# Editing a nanobody against a bacterial YCII-related protein

The surface this nanobody covers is mostly helical, with a few loop residues alongside. One stretch of helix is rich in charged side chains, while a neighbouring patch offers hydrophobic proline, isoleucine and phenylalanine. The target is a bacterial YCII-related domain-containing protein, possibly just one domain of it, and the binder is a 118-residue nanobody (VHH).

Target sequence: MFVLILKYVASIEKIDELIPAHRQFLDKYYLRNKFICSGAQVPRTGGIILCNANDKEEVKQIIAEDPFYIFKVAKYDILEFIPSKYAPDFESFI

Starting binder: QVQLVESGGGLVQAGGSLRLSCAASGSTFNINYMGWYRQAPGKERELVAAILSDTGRTYYADSVKGRFTISRDNAKNTVYLQMNSLKPEDTAVYYCAANVEDEESNYWGQGTQVTVSS

This is the structural model for those sequences.
């Protein structure tokens, strides 16, 4: 399971101009059952995506489609973990 | 400073084609990408297509893939949007945009109206 950490490296105004395109990218991977949860960080310095792709190479391919990555307004960190303990209802996402 | 001038908008029947042009002038050296946004009444402005200055890589919104083509003429500092198989939902004001490195905001053209009738 993967945690994708986005760090904004452009102004919030430039980020906002790409948000509709970024949401379309998110919707695509929610529909494909790759994304579980996502949102803005607090304070708004970036975003977080919880992702259950097959492997890190698939995660990199998914990231390459994000307008925030394509137009270089955010950088991604990929954290992989093994969910060894979780709330019962979360089992369907593993 | 960068100035952007769009042309090529108009009224067209569904299934028709239009070609938009955007000429860039001024200090164009630090443009990271140029692109086309559109805004329909009561809707937020959305990116339609873009071309990266460094690689020439193109991006398209899913709603226009296979129908729209962005291209660049480096000698003229001009980008083009070829719009084929137009649909009524493509009706919007189309804005050329330039993303300049180390600038807080994009530069924008005046906008050109595209109207697609059924």

Residues are numbered sequentially along each chain, not by an antibody scheme. All structures and binding effects here are computed estimates that only experiments could confirm.

At the start, the binder's CDR3 loop lies along target S11, E13 and K14, while CDR1 and CDR2 gather around target F71. The framework also takes part, with binder R45 and E44 forming salt bridges to target E17 and R23, respectively. Each mutant is made from, and compared with, the working design, meaning the best one so far.

## 1. A50I

Binder A50, in CDR2, rests its methyl group against target F71. Here is the takeaway for A50I: predicted binding deteriorates sharply.

The mutant has no reliable modelled pose, so its contacts are unknown. Binder Y33, L47, L52 and Y59 already surround F71, and there may be no room for a branched side chain. The edit is dropped.

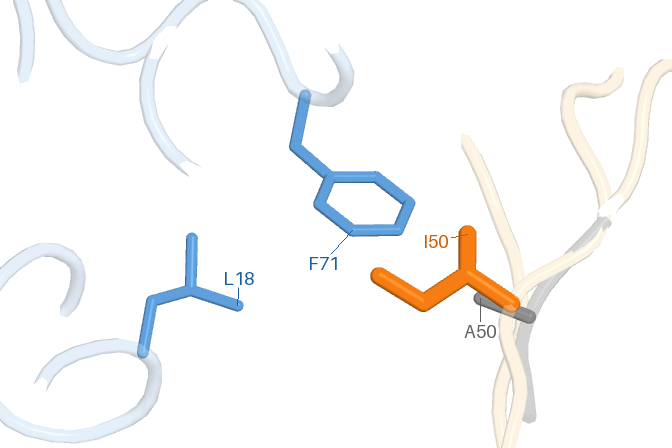
A50I near target L18 and F71, laid onto the earlier design's pose, with the old side chain gray, the new one orange and target residues blue. These views use one predicted model apiece and draw its polar contacts as dashes; the text counts only contacts that most of the models share.

## 2. N106D

Binder N106, in CDR3, only grazes target K14 and E17. The calculations indicate that N106D strongly disfavors complex formation.

No trustworthy pose emerges. Aspartate is about the size of asparagine but negatively charged, so repulsion from E17 plausibly outweighs any attraction to K14. The working design keeps N106.

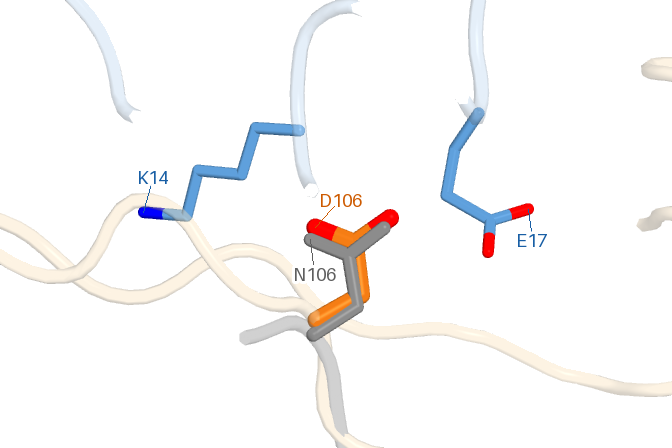
N106D, laid onto the earlier design's pose, with target K14 and E17.

## 3. N99Y + N106K

Both edits are in CDR3, where binder N99 brushes target K14 and N106 lies loosely beside K14 and E17. The N99Y + N106K form is predicted to grip the target far less tightly.

The model cannot place it with confidence. Lysine would seem to suit the acidic E17, whereas tyrosine may be too bulky at 99, but the paired edits cannot be judged separately. Neither is kept.

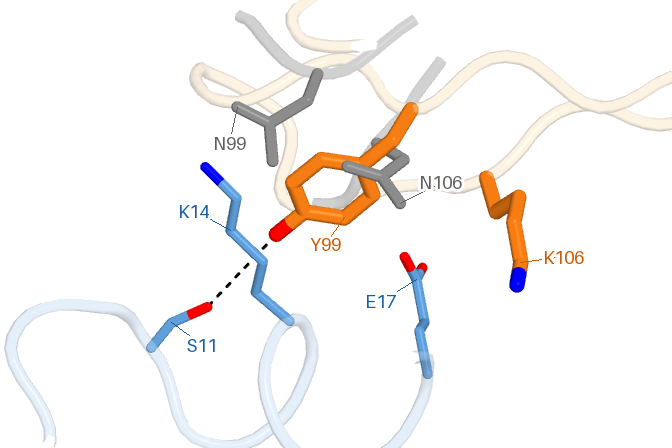
N99Y + N106K with target S11, K14 and E17.

## 4. Y59W + S105Y

Binder Y59, in CDR2, lies against target P67, I70 and F71, and S105, in CDR3, hydrogen-bonds to target E13. If Y59W + S105Y is made, binding is expected to be better.

W59 keeps P67 and F71 and trades I70 for target A21, while Y105 leans against E13 in place of the hydrogen bond. Elsewhere, the backbone of binder D62 bonds to target Q24, binder N32 bonds to the F71 backbone, and binder L52 reaches I70. Binder E44 loses contact with target P20, and binder L47 with F71.

The larger rings probably cover more of the target, though neither edit can take the credit alone. This mutant becomes the working design.

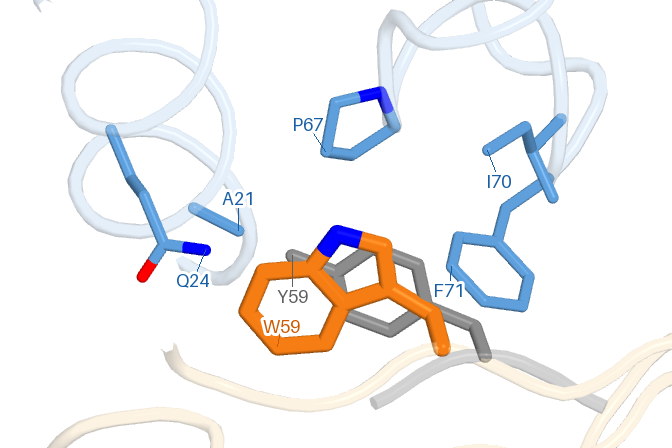
Y59W with target A21, Q24, P67, I70 and F71.

## 5. L52G + N99F

Binder L52, in CDR2, now touches target I70 and F71, and N99 rests against target K14. The L52G + N99F mutant is predicted to be much less able to bind.

G52 retains only a faint contact with F71, while F99 lies against K14 and E17. Stripping a side chain from the hydrophobic patch could be costly, as could putting a nonpolar ring among charges. Both edits are discarded.

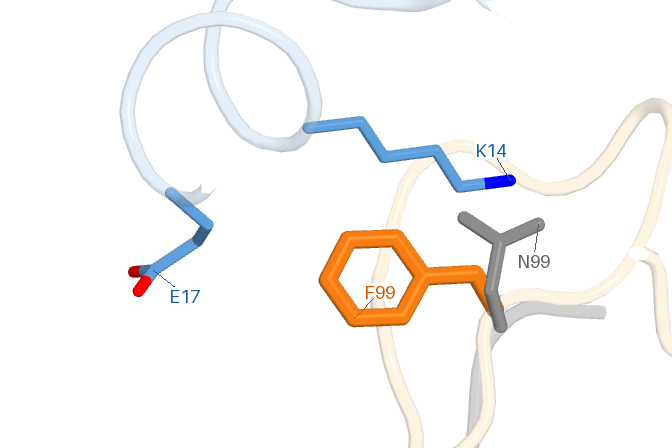
N99F with target K14 and E17.

## 6. R57Y + N106S

Binder R57, in CDR2, hydrogen-bonds to the backbone of target A64 and lies against I70. Binder N106 still only skims target K14 and E17. For R57Y + N106S, the takeaway is that computed binding deteriorates greatly.

Y57 keeps the I70 contact but loses the bond to A64. S106 gains a hydrogen bond to E17, while binder R45 loses its salt bridge to that residue. Arginine's reach to the target backbone may matter, but the edits share the blame, and neither is carried forward.

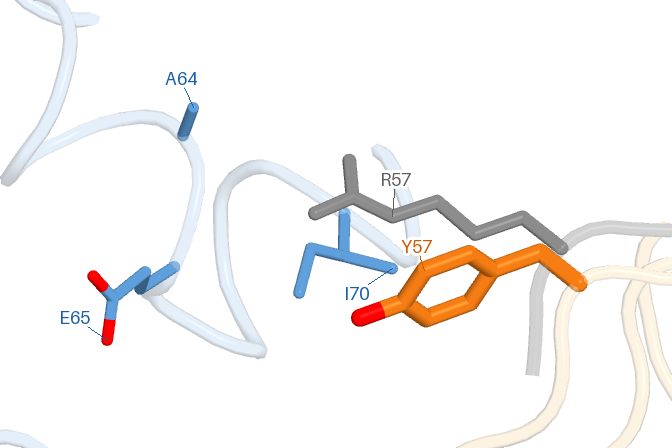
R57Y with target A64, E65 and I70.

## 7. N106R

This edit changes binder N106 alone, with its glancing contacts to target K14 and E17. The calculations indicate that N106R favors complex formation.

R106 forms a salt bridge with E17, hydrogen-bonds to the K14 backbone, and lies along K14 and L18. Arginine seems well matched here, since its long stem can pack while its charged tip bonds to both an acid and a backbone carbonyl.

The wider interface shifts too. Binder E44 and E46 touch target P20, and binder L47 returns to F71. The N32 bond to F71, the L52 contact with I70 and the salt bridge from binder D54 to target K72 all disappear. N106R joins Y59W + S105Y in the working design.

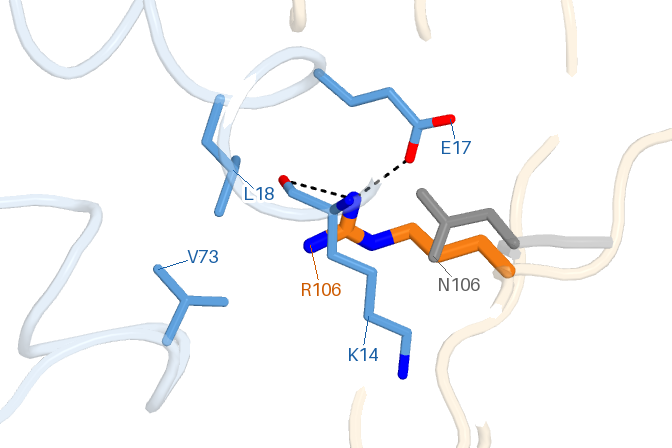
N106R with target K14, E17, L18 and V73.

## 8. Y33F

Binder Y33, in CDR1, sets its ring against target F71. The Y33F form is expected to grip the target much less tightly.

It yields no dependable pose. Only a hydroxyl has gone, and Y33 shows no hydrogen bond to the target, so the contacts do not explain the loss. The hydroxyl might help organize the binder's own loops. Y33 stays.

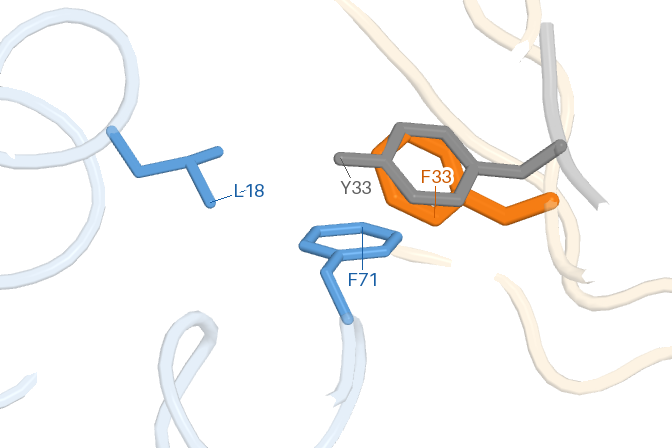
Y33F with target L18 and F71.

## 9. Y33M

The same binder tyrosine, beside target F71, is now replaced with flexible methionine. If Y33M is made, predicted binding is far poorer.

Again the placement is uncertain. Taken with Y33F, this suggests that hydrophobicity alone is not enough at this position. The edit is set aside.

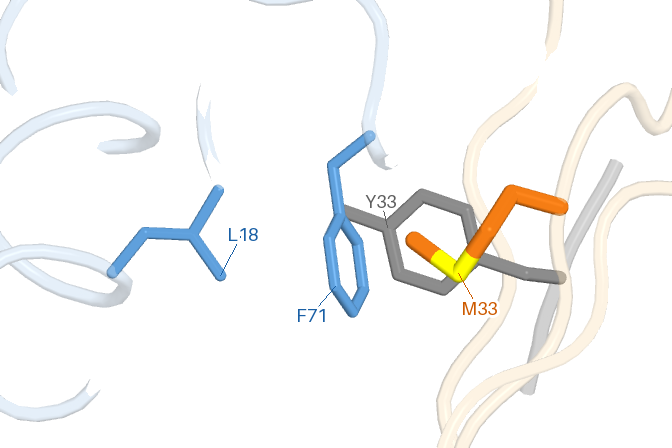
Y33M with target L18 and F71.

## 10. N99M + E101Q

In the working design, binder N99 hydrogen-bonds to target K14, and its CDR3 neighbour E101 lightly touches target K14 and K72. The calculations suggest that N99M + E101Q leaves the binder far less able to bind.

No convincing pose is found. Methionine cannot reproduce asparagine's hydrogen bond, and glutamine removes a negative charge near the lysines. Either could contribute, and both are dropped.

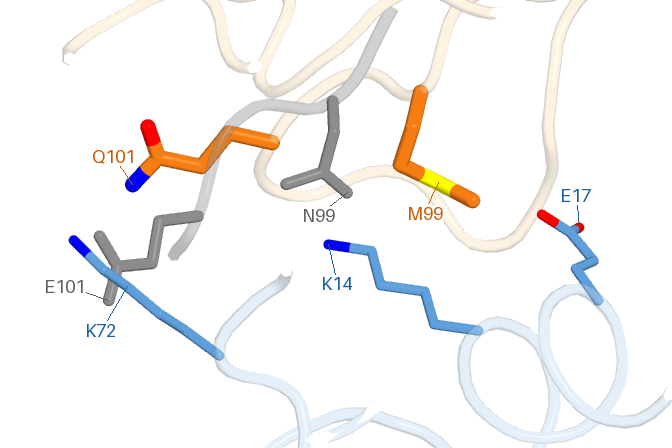
N99M + E101Q with target K14, E17 and K72.

## 11. W59Y + D102G

Binder W59 covers target A21, P67 and F71, whereas D102, in CDR3, makes no lasting contact with the target. The takeaway for W59Y + D102G is that modelled binding deteriorates.

The restored tyrosine trades A21 for I70, and G102 just grazes target K14. Binder E46 leaves target P20, and binder Y60 and D62 lose their backbone bonds to target Q24. Tryptophan may hold this framework stretch against the helix, although glycine could also loosen CDR3. The working design is unchanged.

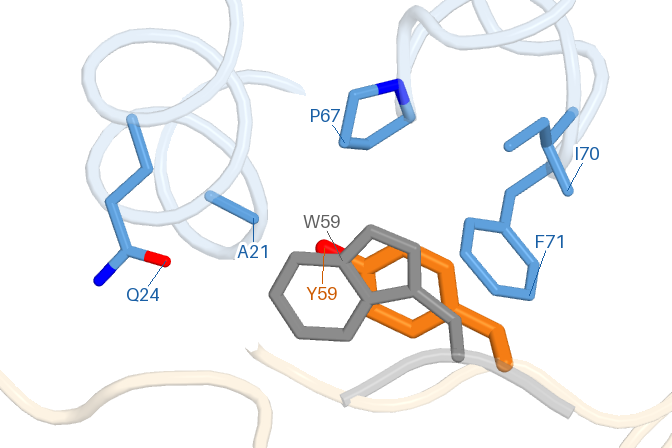
W59Y with target A21, Q24, P67, I70 and F71.

## 12. Y33V + E104L

Binder Y33 sits against target F71, and E104, in CDR3, bonds through its backbone to target S11. The calculations indicate that Y33V + E104L heavily disfavors the complex.

The mutant cannot be positioned reliably. Leucine could in principle keep a backbone bond, and the earlier Y33 results make valine the likelier culprit, though this pair cannot prove it. Neither edit is retained.

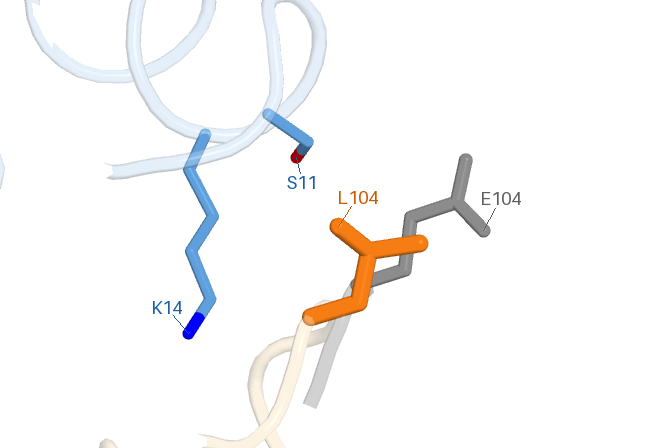
E104L with target S11 and K14.

## 13. W59Y + R106N

These edits restore two starting residues. Binder W59 contacts target A21, P67 and F71, while R106 engages target K14, E17 and L18. The W59Y + R106N form is predicted to hold the target far less tightly.

Y59 again swaps A21 for I70, and N106 keeps only marginal contact with K14 and E17. Binder D54 regains its salt bridge to target K72, but the E46 contact with target P20 and the Y60 and D62 bonds to target Q24 vanish.

Both W59Y mutants lose Q24 bonds, which supports a role for tryptophan. The larger drop here probably reflects giving up arginine too. W59 and R106 remain.

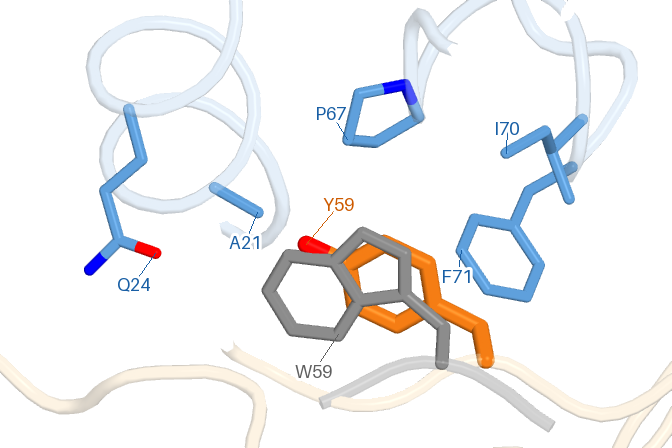
W59Y with target A21, Q24, P67, I70 and F71.

## 14. E104S

This edit changes only binder E104, whose backbone bonds to target S11. If E104S is made, binding is predicted to be comparable.

S104 keeps that bond, which likely explains the tolerance, since a backbone contact does not need the glutamate side chain. The salt bridge from binder R45 to target E17 is lost without evident cost. With no clear gain, E104 stays.

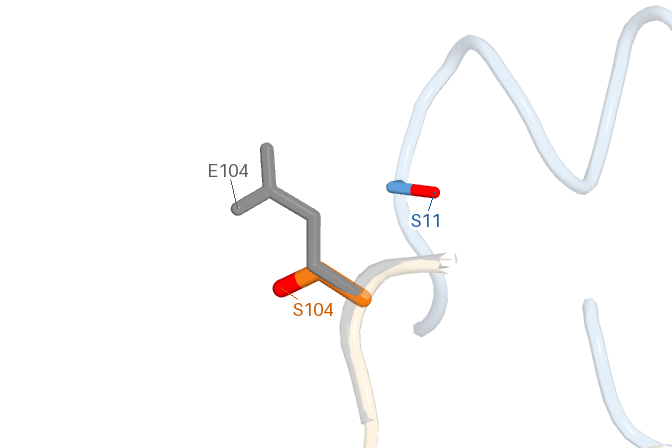
E104S with target S11.

## 15. L52I

Binder L52 currently leans on target F71. The L52I mutant is expected to be about as able to bind as the working design.

I52 gives up F71 and only brushes I70, and binder Y60 loses its backbone bond to target Q24. The contacts do not explain the even result, although a similarly sized hydrophobic residue may preserve the shape of CDR2. L52 is kept.

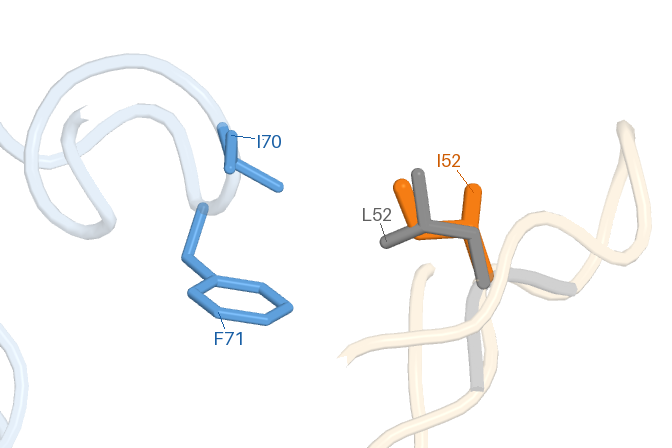
L52I with target I70 and F71.

## 16. N99Q

Binder N99 hydrogen-bonds to target K14, and glutamine offers the same amide one carbon farther out. For N99Q, the takeaway is that predicted binding deteriorates markedly.

No reliable pose results. This is the only mutant to isolate position 99, and it suggests that length matters as well as polarity. That fits the poor predictions for mutants carrying the larger tyrosine, phenylalanine or methionine there. The edit is rejected.

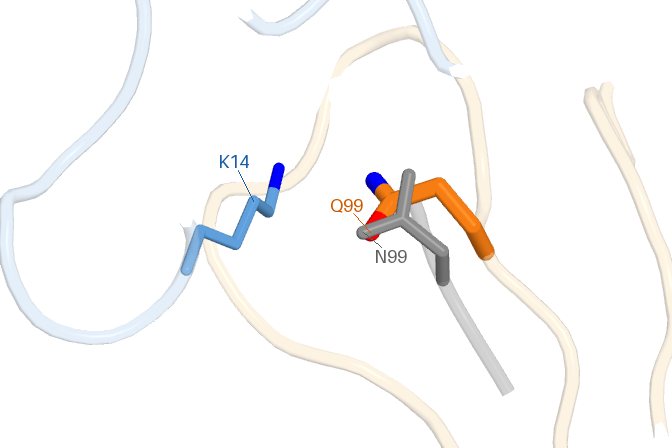
N99Q with target K14.

## The final design

The best design is mutant 7, which carries Y59W + S105Y + N106R. It is predicted to bind far better than the starting nanobody, and its interface is modelled with confidence.

Final binder: QVQLVESGGGLVQAGGSLRLSCAASGSTFNINYMGWYRQAPGKERELVAAILSDTGRTWYADSVKGRFTISRDNAKNTVYLQMNSLKPEDTAVYYCAANVEDEEYRYWGQGTQVTVSS

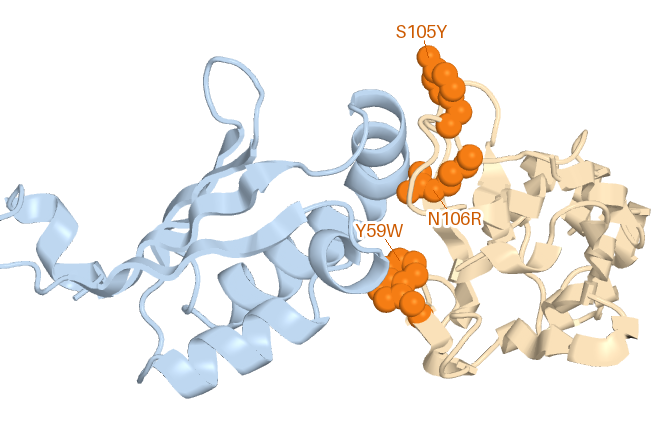
The whole final complex, with the target pale blue, the binder pale orange and the side chains that differ from the start as orange spheres.

## What this target wants from a binder

Around target F71, the predictions favor a close-fitting cluster of binder tyrosine at 33, small alanine at 50, and leucine or isoleucine at 52. Tryptophan at 59 extends this cluster to target A21 and P67 and accompanies framework bonds to Q24. Arginine at 57 reaches the target's A64 backbone, though it is never tested alone.

Along the charged helix, they favor binder arginine at 106 to engage target K14, E17 and L18, and compact asparagine at 99 to bond with K14. Tyrosine at 105 covers target E13, although its own benefit is not isolated. Position 104 binds through its backbone and accepts serine as well as glutamate.

The predictions argue against replacing binder Y33, enlarging A50 or N99, or placing an acid at 106 beside target E17. Even conservative edits such as Y33F and N99Q are computed to be costly, so exact fit appears to matter as much as chemical class.